Student: A tyrosine sits on one of the target's strands, with acidic side chains nearby. The target is the BamE domain-containing outer membrane protein assembly factor of Lipirellula limnantheis, and the binder is a nanobody.

The target sequence is MAVAAVFFWAGQLIHSVVGSVVPTSAIAQLRPGMKAKEVKRLLGQPTSIDEGYWLYEKPMNPGWLGIGFNENGELVGYDHETVLP

The starting nanobody is QVQLQESGGGLVQAGGSLRLSCTYSGQTFNIFALGWFRQAPGKERETVATIKTRGGSTQYADAVKGRFTISRDNAKDTVYLEMNSLKPEDTAVYYCASEEQVGRRLRFSNWGQGTQVTVSS

Predicted starting complex, target first:
Amino acid sequence: MAVAAVFFWAGQLIHSVVGSVVPTSAIAQLRPGMKAKEVKRLLGQPTSIDEGYWLYEKPMNPGWLGIGFNENGELVGYDHETVLP
Amino acid sequence: QVQLQESGGGLVQAGGSLRLSCTYSGQTFNIFALGWFRQAPGKERETVATIKTRGGSTQYADAVKGRFTISRDNAKDTVYLEMNSLKPEDTAVYYCASEEQVGRRLRFSNWGQGTQVTVSS
Repeated sequence: MAVAAVFFWAGQLIHSVVGSVVPTSAIAQLRPGMKAKEVKRLLGQPTSIDEGYWLYEKPMNPGWLGIGFNENGELVGYDHETVLP
Repeated sequence: QVQLQESGGGLVQAGGSLRLSCTYSGQTFNIFALGWFRQAPGKERETVATIKTRGGSTQYADAVKGRFTISRDNAKDTVYLEMNSLKPEDTAVYYCASEEQVGRRLRFSNWGQGTQVTVSS
């Protein structure tokens, strides 16, 4: 139950501007259980880290990508902004 | 989403000790931190202590450093506040809260109903 629910939390890339911050092809490679080292290889250094929460963002850019890791350092999900309705 | 329930409050003499407990449930894998907050009559709610779920780092308000300890039991989904050397100024309603992602930021967004702590002189 929990793993599937986390994936649905990740949102849809088609309705976002996150590609201006992190390539959407890199986001598409993220998988549950992925270690922080592999995530960094795909996405590069996050803008900020808050113990298990990574944020990618740029100044004056509405796009963002937030990535959550569990207590074992494994990817559990990600979220991004949606294009304003 | 996350439910929190405090317990362990009560009346205690100055210099005494008390342990508060908070059980949390629901989508707990989304919790990035747990915290204890307090609000005395006529005052704003203030942070007492927080503990991060991933790295375990803690922070304390200056007024409680050396006297209060926050800890977490992962097996029981419970966070504790050990309160020693209690003073009358510690009298307040104590709230447990969890920190989750709200938009791009982490915020304390789920709260318990609170437990009263009264310290008499």

How does the nanobody meet that tyrosine?

Tutor: Every structure and binding change here comes from a computer model, not from measurement. Numbering runs sequentially along each chain, without an antibody scheme. The target's Tyr53 meets Phe32 from CDR1 and Gln101, Arg104 and Leu106 from CDR3, while CDR2 faces the target's Asp50 and Glu51. Mutations are always in the nanobody, and each variant is built on the best design so far, the incumbent.

Student: Lys52 forms a salt bridge with target Asp50 and rests on Glu51, Thr53 grazes Glu71, and Leu106 lies against Asp50 and Tyr53. What's the verdict on Lys52Leu, Thr53Pro and Leu106Tyr?

Tutor: Unfavourable, with much weaker predicted binding and no reliable pose. Leucine cannot pair with an acid, which may contribute, but the three mutations can't be separated.

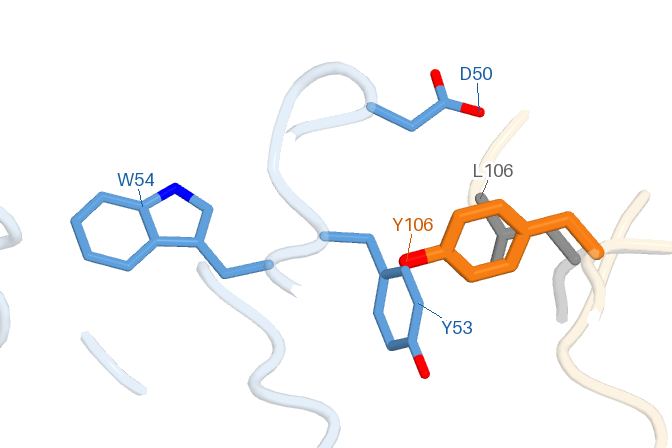
Leu106Tyr overlaid on the earlier pose near Asp50 and Tyr53, with the old side chain gray, the new one orange and target residues blue. Each close-up shows one of several predicted models, with close polar atoms joined by dashes; the text goes by what most predictions agree on, which may be fewer bonds.

Student: Asn30 in CDR1 has no steady partner, Ser57 in CDR2 hydrogen-bonds to target Glu51, and Gly103 in CDR3 brushes Tyr53 and Trp64. How should Asn30Val, Ser57Arg and Gly103Glu rank against the incumbent?

Tutor: Above it in predicted binding, so all three are carried forward. Val30 packs against target Val76, Arg57 makes a salt bridge with Glu51, and Glu103 remains peripheral. The nanobody's Arg54 loses its packing on Glu51, and Gly55 its backbone hydrogen bond there. The new hydrophobic contact and charge pair plausibly outweigh those losses, though neither is tested alone.

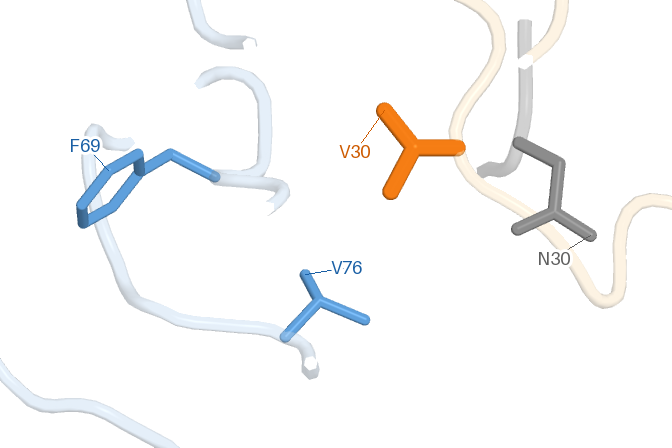
Asn30Val beside target Phe69 and Val76.

Student: Phe32 lies over target Gly52, Tyr53 and Gly68. Thr53 now rests on Glu71, and Gln101 both packs against and hydrogen-bonds to target Tyr53. Is Phe32Gly with Thr53Tyr and Gln101Leu an upgrade?

Tutor: No, a large predicted downgrade, with no dependable placement. Glycines leave room on the target for a ring to lie close, so removing the nanobody's ring probably leaves a gap. Leucine also cannot supply glutamine's hydrogen bond.

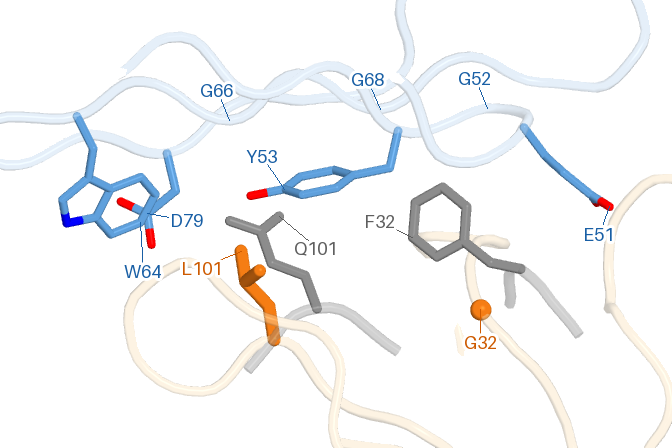
Gln101Leu and Phe32Gly near target Gly52, Tyr53 and Gly68.

Student: Arg104 makes a backbone hydrogen bond to target Tyr53, lies along Leu55 and Trp64, and pairs with Glu57. Is the effect of Arg104Tyr on affinity positive, negative or null, alongside Phe32Val and Leu106Met at two other Tyr53 contacts?

Tutor: Strongly negative in the prediction, and the pose is uncertain. Arginine offers a long stem for packing and a charged tip. Tyrosine lacks that charge and valine covers less than phenylalanine, so either could matter.

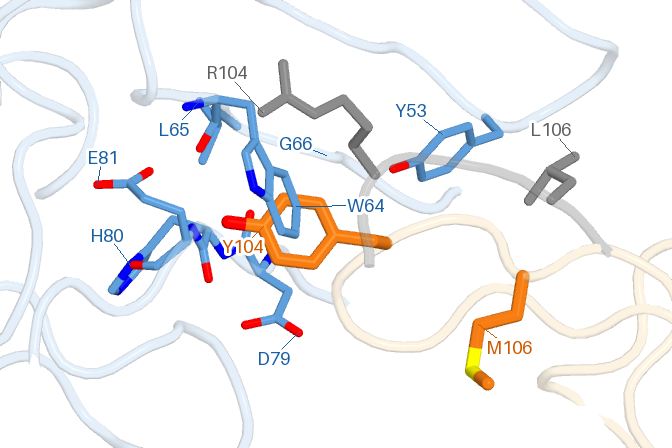
Arg104Tyr and Leu106Met overlaid on the earlier pose near target Tyr53 and Trp64.

Student: Arg105 in CDR3 also pairs with target Glu57. With Arg105Tyr, plus Phe32Trp over the two glycines, is binding tightened or loosened?

Tutor: Greatly loosened, by the look of the model. The nanobody docks differently, with Trp32 against target Tyr53, Gly68 and Phe69, and Tyr105 against target Pro32. The larger ring or the lost salt bridge might drive the shift.

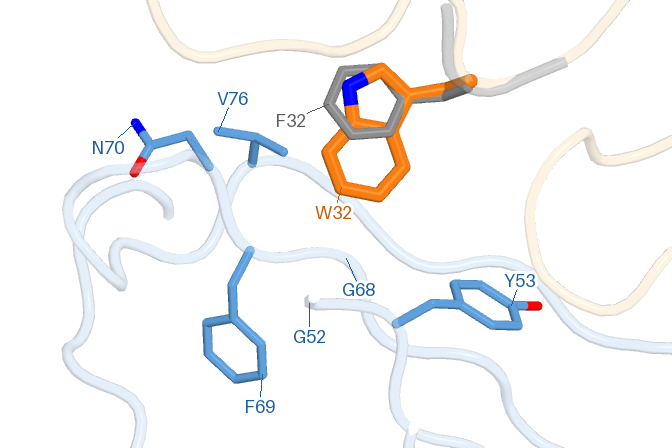
Phe32Trp near target Tyr53, Gly68 and Phe69, with the old binder overlaid on the new pose.

Student: What's the verdict on Thr53Phe, next to target Glu71, and Arg104Met, at the contact with Leu55, Trp64 and Glu57?

Tutor: Unfavourable: predicted binding falls sharply, and no clear pose emerges. Methionine resembles arginine's stem without its charge, suggesting that packing alone may not suffice. However, phenylalanine could also crowd position 53.

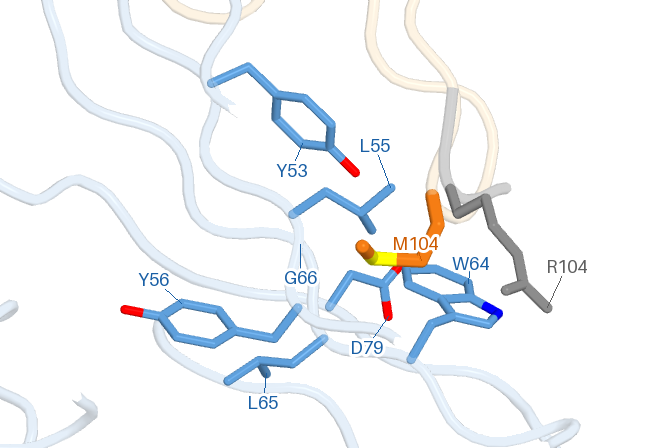
Arg104Met overlaid on the earlier pose near target Tyr53, Leu55 and Trp64.

Student: Lys52 pairs with target Asp50, and Arg104 with Glu57. Where does a variant with Lys52Arg and Arg104Pro rank?

Tutor: Far below the incumbent in predicted binding, without a trustworthy pose. Position 52 keeps its charge, so proline is the likelier suspect: it removes a charge and constrains a backbone that hydrogen-bonds to target Tyr53.

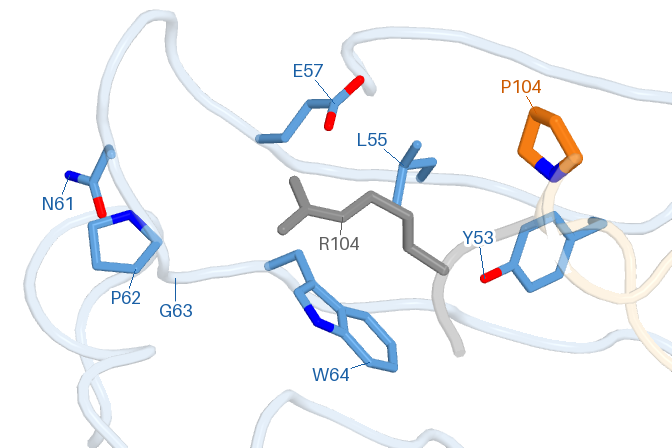
Arg104Pro overlaid on the earlier pose near target Tyr53, Glu57 and Trp64.

Student: In CDR1, Val30 touches target Val76, and Phe32 covers Gly52, Tyr53 and Gly68. Is Val30Ala with Phe32His an upgrade?

Tutor: No, a steep predicted downgrade, and the model cannot settle on a pose. Alanine is shorter and histidine is smaller and more polar, so both may weaken this loop's hydrophobic packing.

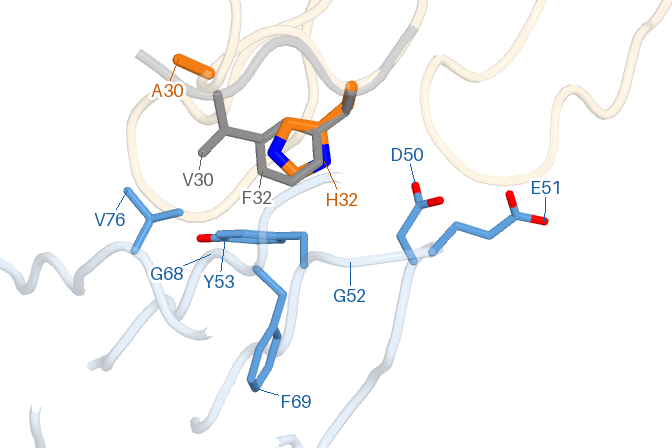
Phe32His and Val30Ala overlaid on the earlier pose near target Tyr53, Gly68 and Val76.

Student: Thr53 rests on target Glu71, Arg54 skims Glu51, Gly52 and the stretch around Asn70, and Arg104 spans Tyr53 to Trp64. What effect do Thr53Val, Arg54Val and Arg104Pro have on affinity?

Tutor: A large negative one, as predicted, with no credible docking. Two positive charges disappear from an acidic site. Proline at 104 recurs too, so this says little about either valine.

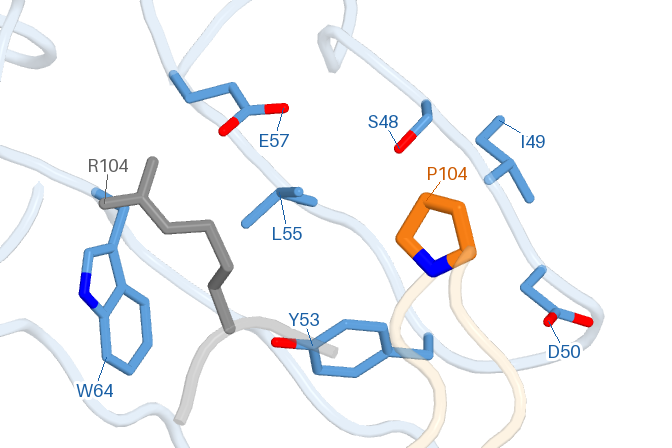
Arg104Pro overlaid on the earlier pose near target Tyr53, Leu55 and Glu57.

Student: Phe32, Arg104 and Leu106 all touch target Tyr53. Do Phe32Tyr, Arg104Thr and Leu106Thr tighten or loosen binding?

Tutor: They loosen it greatly in the model, leaving the placement unresolved. Tyrosine preserves the ring, whereas the short threonines probably give up CDR3 packing as well as the charge that meets target Glu57.

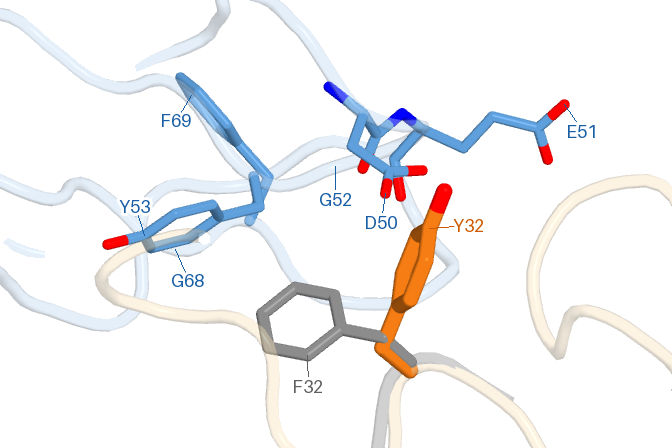
Phe32Tyr overlaid on the earlier pose near target Gly52, Tyr53 and Gly68.

Student: Arg104 and Arg105 share target Glu57 as a partner. What's the verdict on Arg104Pro with Arg105Ser?

Tutor: Unfavourable, with far weaker computed binding and no convincing pose. Neither replacement can form a salt bridge, which fits a need for positive charge here, though proline's rigidity could also be responsible.

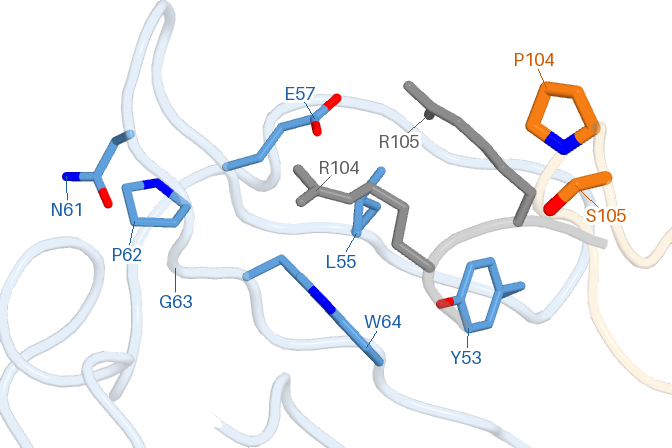
Arg104Pro and Arg105Ser overlaid on the earlier pose near target Glu57 and Trp64.

Student: Gln101, Arg104 and Leu106 are CDR3's main contacts with target Tyr53. How does the variant with Gln101Arg, Arg104Pro and Leu106Arg rank?

Tutor: Far below the incumbent, the model predicts, and its pose is unreliable. The loop gains net positive charge, so charge alone apparently cannot replace the original arrangement around the tyrosine.

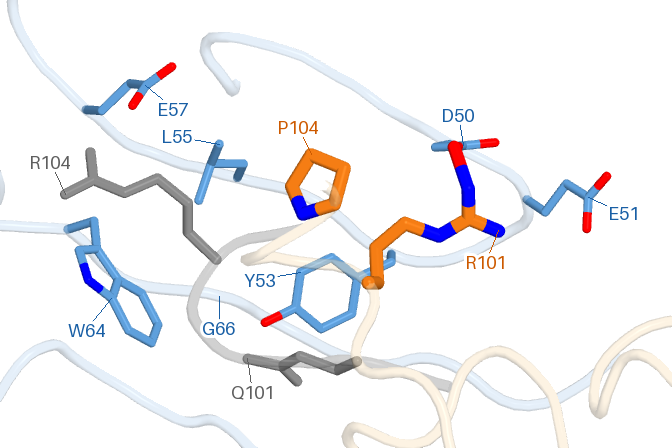
Gln101Arg and Arg104Pro near target Tyr53, Glu57 and Trp64.

Student: Val30 meets target Val76, Thr53 meets Glu71, and Gln101 hydrogen-bonds to Tyr53. Is Val30Asn with Thr53Val and Gln101Phe an upgrade?

Tutor: No, a major predicted downgrade, with no firm pose. The starting design docks with Asn30, and valine is about threonine's size. That points tentatively to Gln101Phe, which trades a hydrogen-bonding amide for a bulky ring.

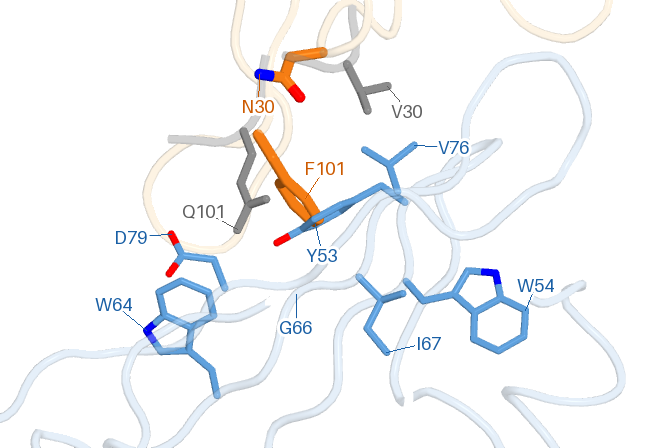
Gln101Phe and Val30Asn overlaid on the earlier pose near target Tyr53, Trp64 and Val76.

Student: Gln101 sits against target Tyr53, and Arg104 against Leu55 and Trp64. Is the effect of Gln101Met with Arg104Phe positive, negative or null?

Tutor: Very negative for predicted affinity, and the docking is undetermined. Hydrophobic residues might seem suited to those neighbours, but they sacrifice a side-chain hydrogen bond and the salt bridge to target Glu57, which may explain the drop.

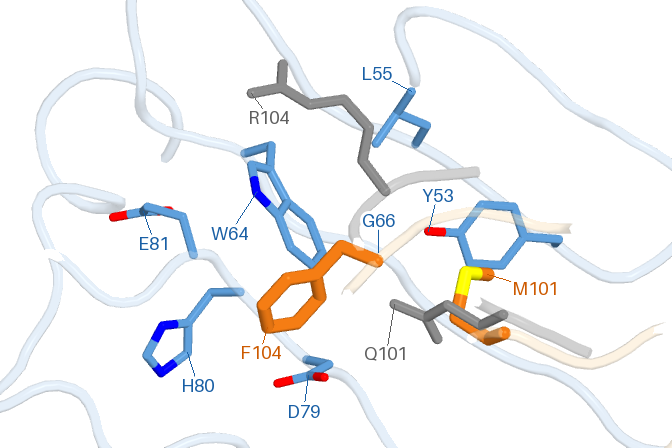
Arg104Phe and Gln101Met overlaid on the earlier pose near target Tyr53, Leu55 and Trp64.

Student: Phe32 covers target Gly52, Tyr53 and Gly68, and Thr53 leans on Glu71. With Phe32Tyr and Thr53Val, is binding tightened or loosened?

Tutor: Tightened, by the look of the prediction, and this variant becomes the incumbent. Tyr32 keeps target Gly52 and Tyr53 but no longer packs on Gly68, while Val53 still rests on Glu71. Both roughly preserve shape, although the contacts don't explain the gain. Each appeared in poorer variants earlier, which suggests that the accompanying mutations caused those losses.

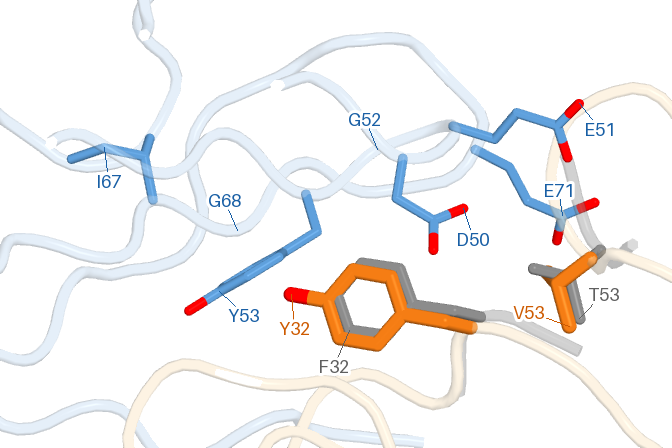
Phe32Tyr and Thr53Val near target Gly52, Tyr53 and Glu71.

Student: Thr28 in CDR1 brushes target Ala2, Val3 and Ala4. Gln101 and Arg104 keep their contacts, and Arg104 also hydrogen-bonds to the backbone of target Pro62. What's the verdict on Thr28Glu, Gln101Asp and Arg104Tyr?

Tutor: Unfavourable, with a large fall in predicted binding and no assured pose. Adding two acids and removing an arginine probably suits this acidic surface poorly.

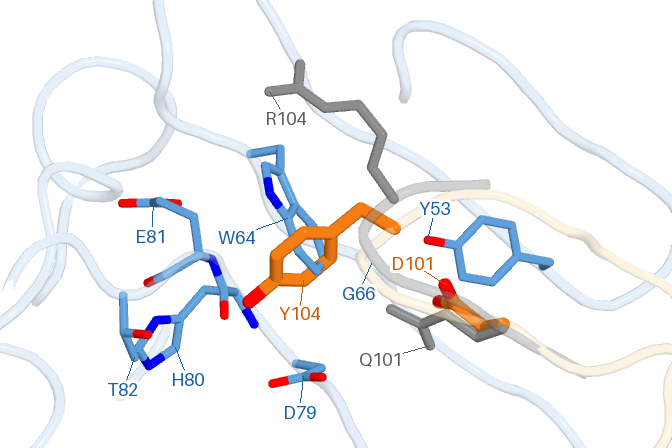
Arg104Tyr and Gln101Asp overlaid on the earlier pose near target Tyr53, Trp64 and Asp79.

Student: In CDR2, Lys52 pairs with target Asp50, Val53 touches Glu71, and Arg57 pairs with Glu51. How should Lys52Arg, Val53Leu and Arg57Leu rank?

Tutor: Far below the incumbent in predicted binding, with no well-defined pose. Leu57 cannot form the salt bridge, and the larger residues at 52 and 53 may fit badly. Lys52Arg has only appeared with other mutations, so its own effect is unknown.

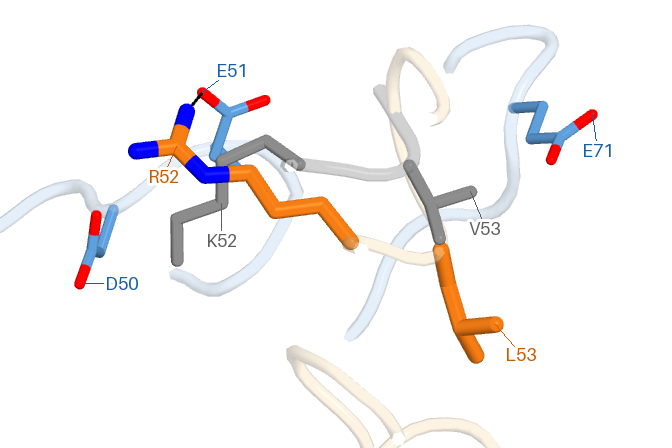
Lys52Arg and Val53Leu near target Asp50, Glu51 and Glu71.

Student: Which design is best overall?

Tutor: The one carrying Asn30Val, Phe32Tyr, Thr53Val, Ser57Arg and Gly103Glu. It is predicted to bind better than the start, with moderate confidence in the interface.

Its sequence is QVQLQESGGGLVQAGGSLRLSCTYSGQTFVIYALGWFRQAPGKERETVATIKVRGGRTQYADAVKGRFTISRDNAKDTVYLEMNSLKPEDTAVYYCASEEQVERRLRFSNWGQGTQVTVSS

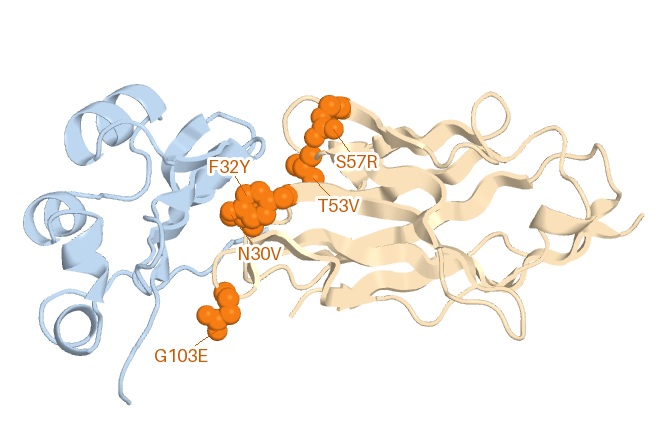
The final complex, with the target pale blue, the nanobody pale orange and side chains that differ from the start as orange spheres.

Student: What does this target want from a binder?

Tutor: The predictions favour surrounding target Tyr53 with a phenylalanine or tyrosine at 32, a hydrogen-bonding glutamine at 101, leucine at 106 and arginine at 104, which also reaches Leu55 and Trp64. They favour positive charges placed at the target's acids: Lys52 at Asp50, Arg57 at Glu51, Arg104 and Arg105 at Glu57, and framework Arg72 at Glu71. Compact valines suit position 30, against target Val76, and position 53, against Glu71.

They disfavour variants that strip those charges, replace Gln101 or Leu106, shrink the ring at 32 or swap it for tryptophan, or put a bulky residue or proline at 53. Because every variant combines mutations, these are patterns rather than isolated effects. The most persistent is that every variant replacing Arg104 is predicted to bind far more weakly.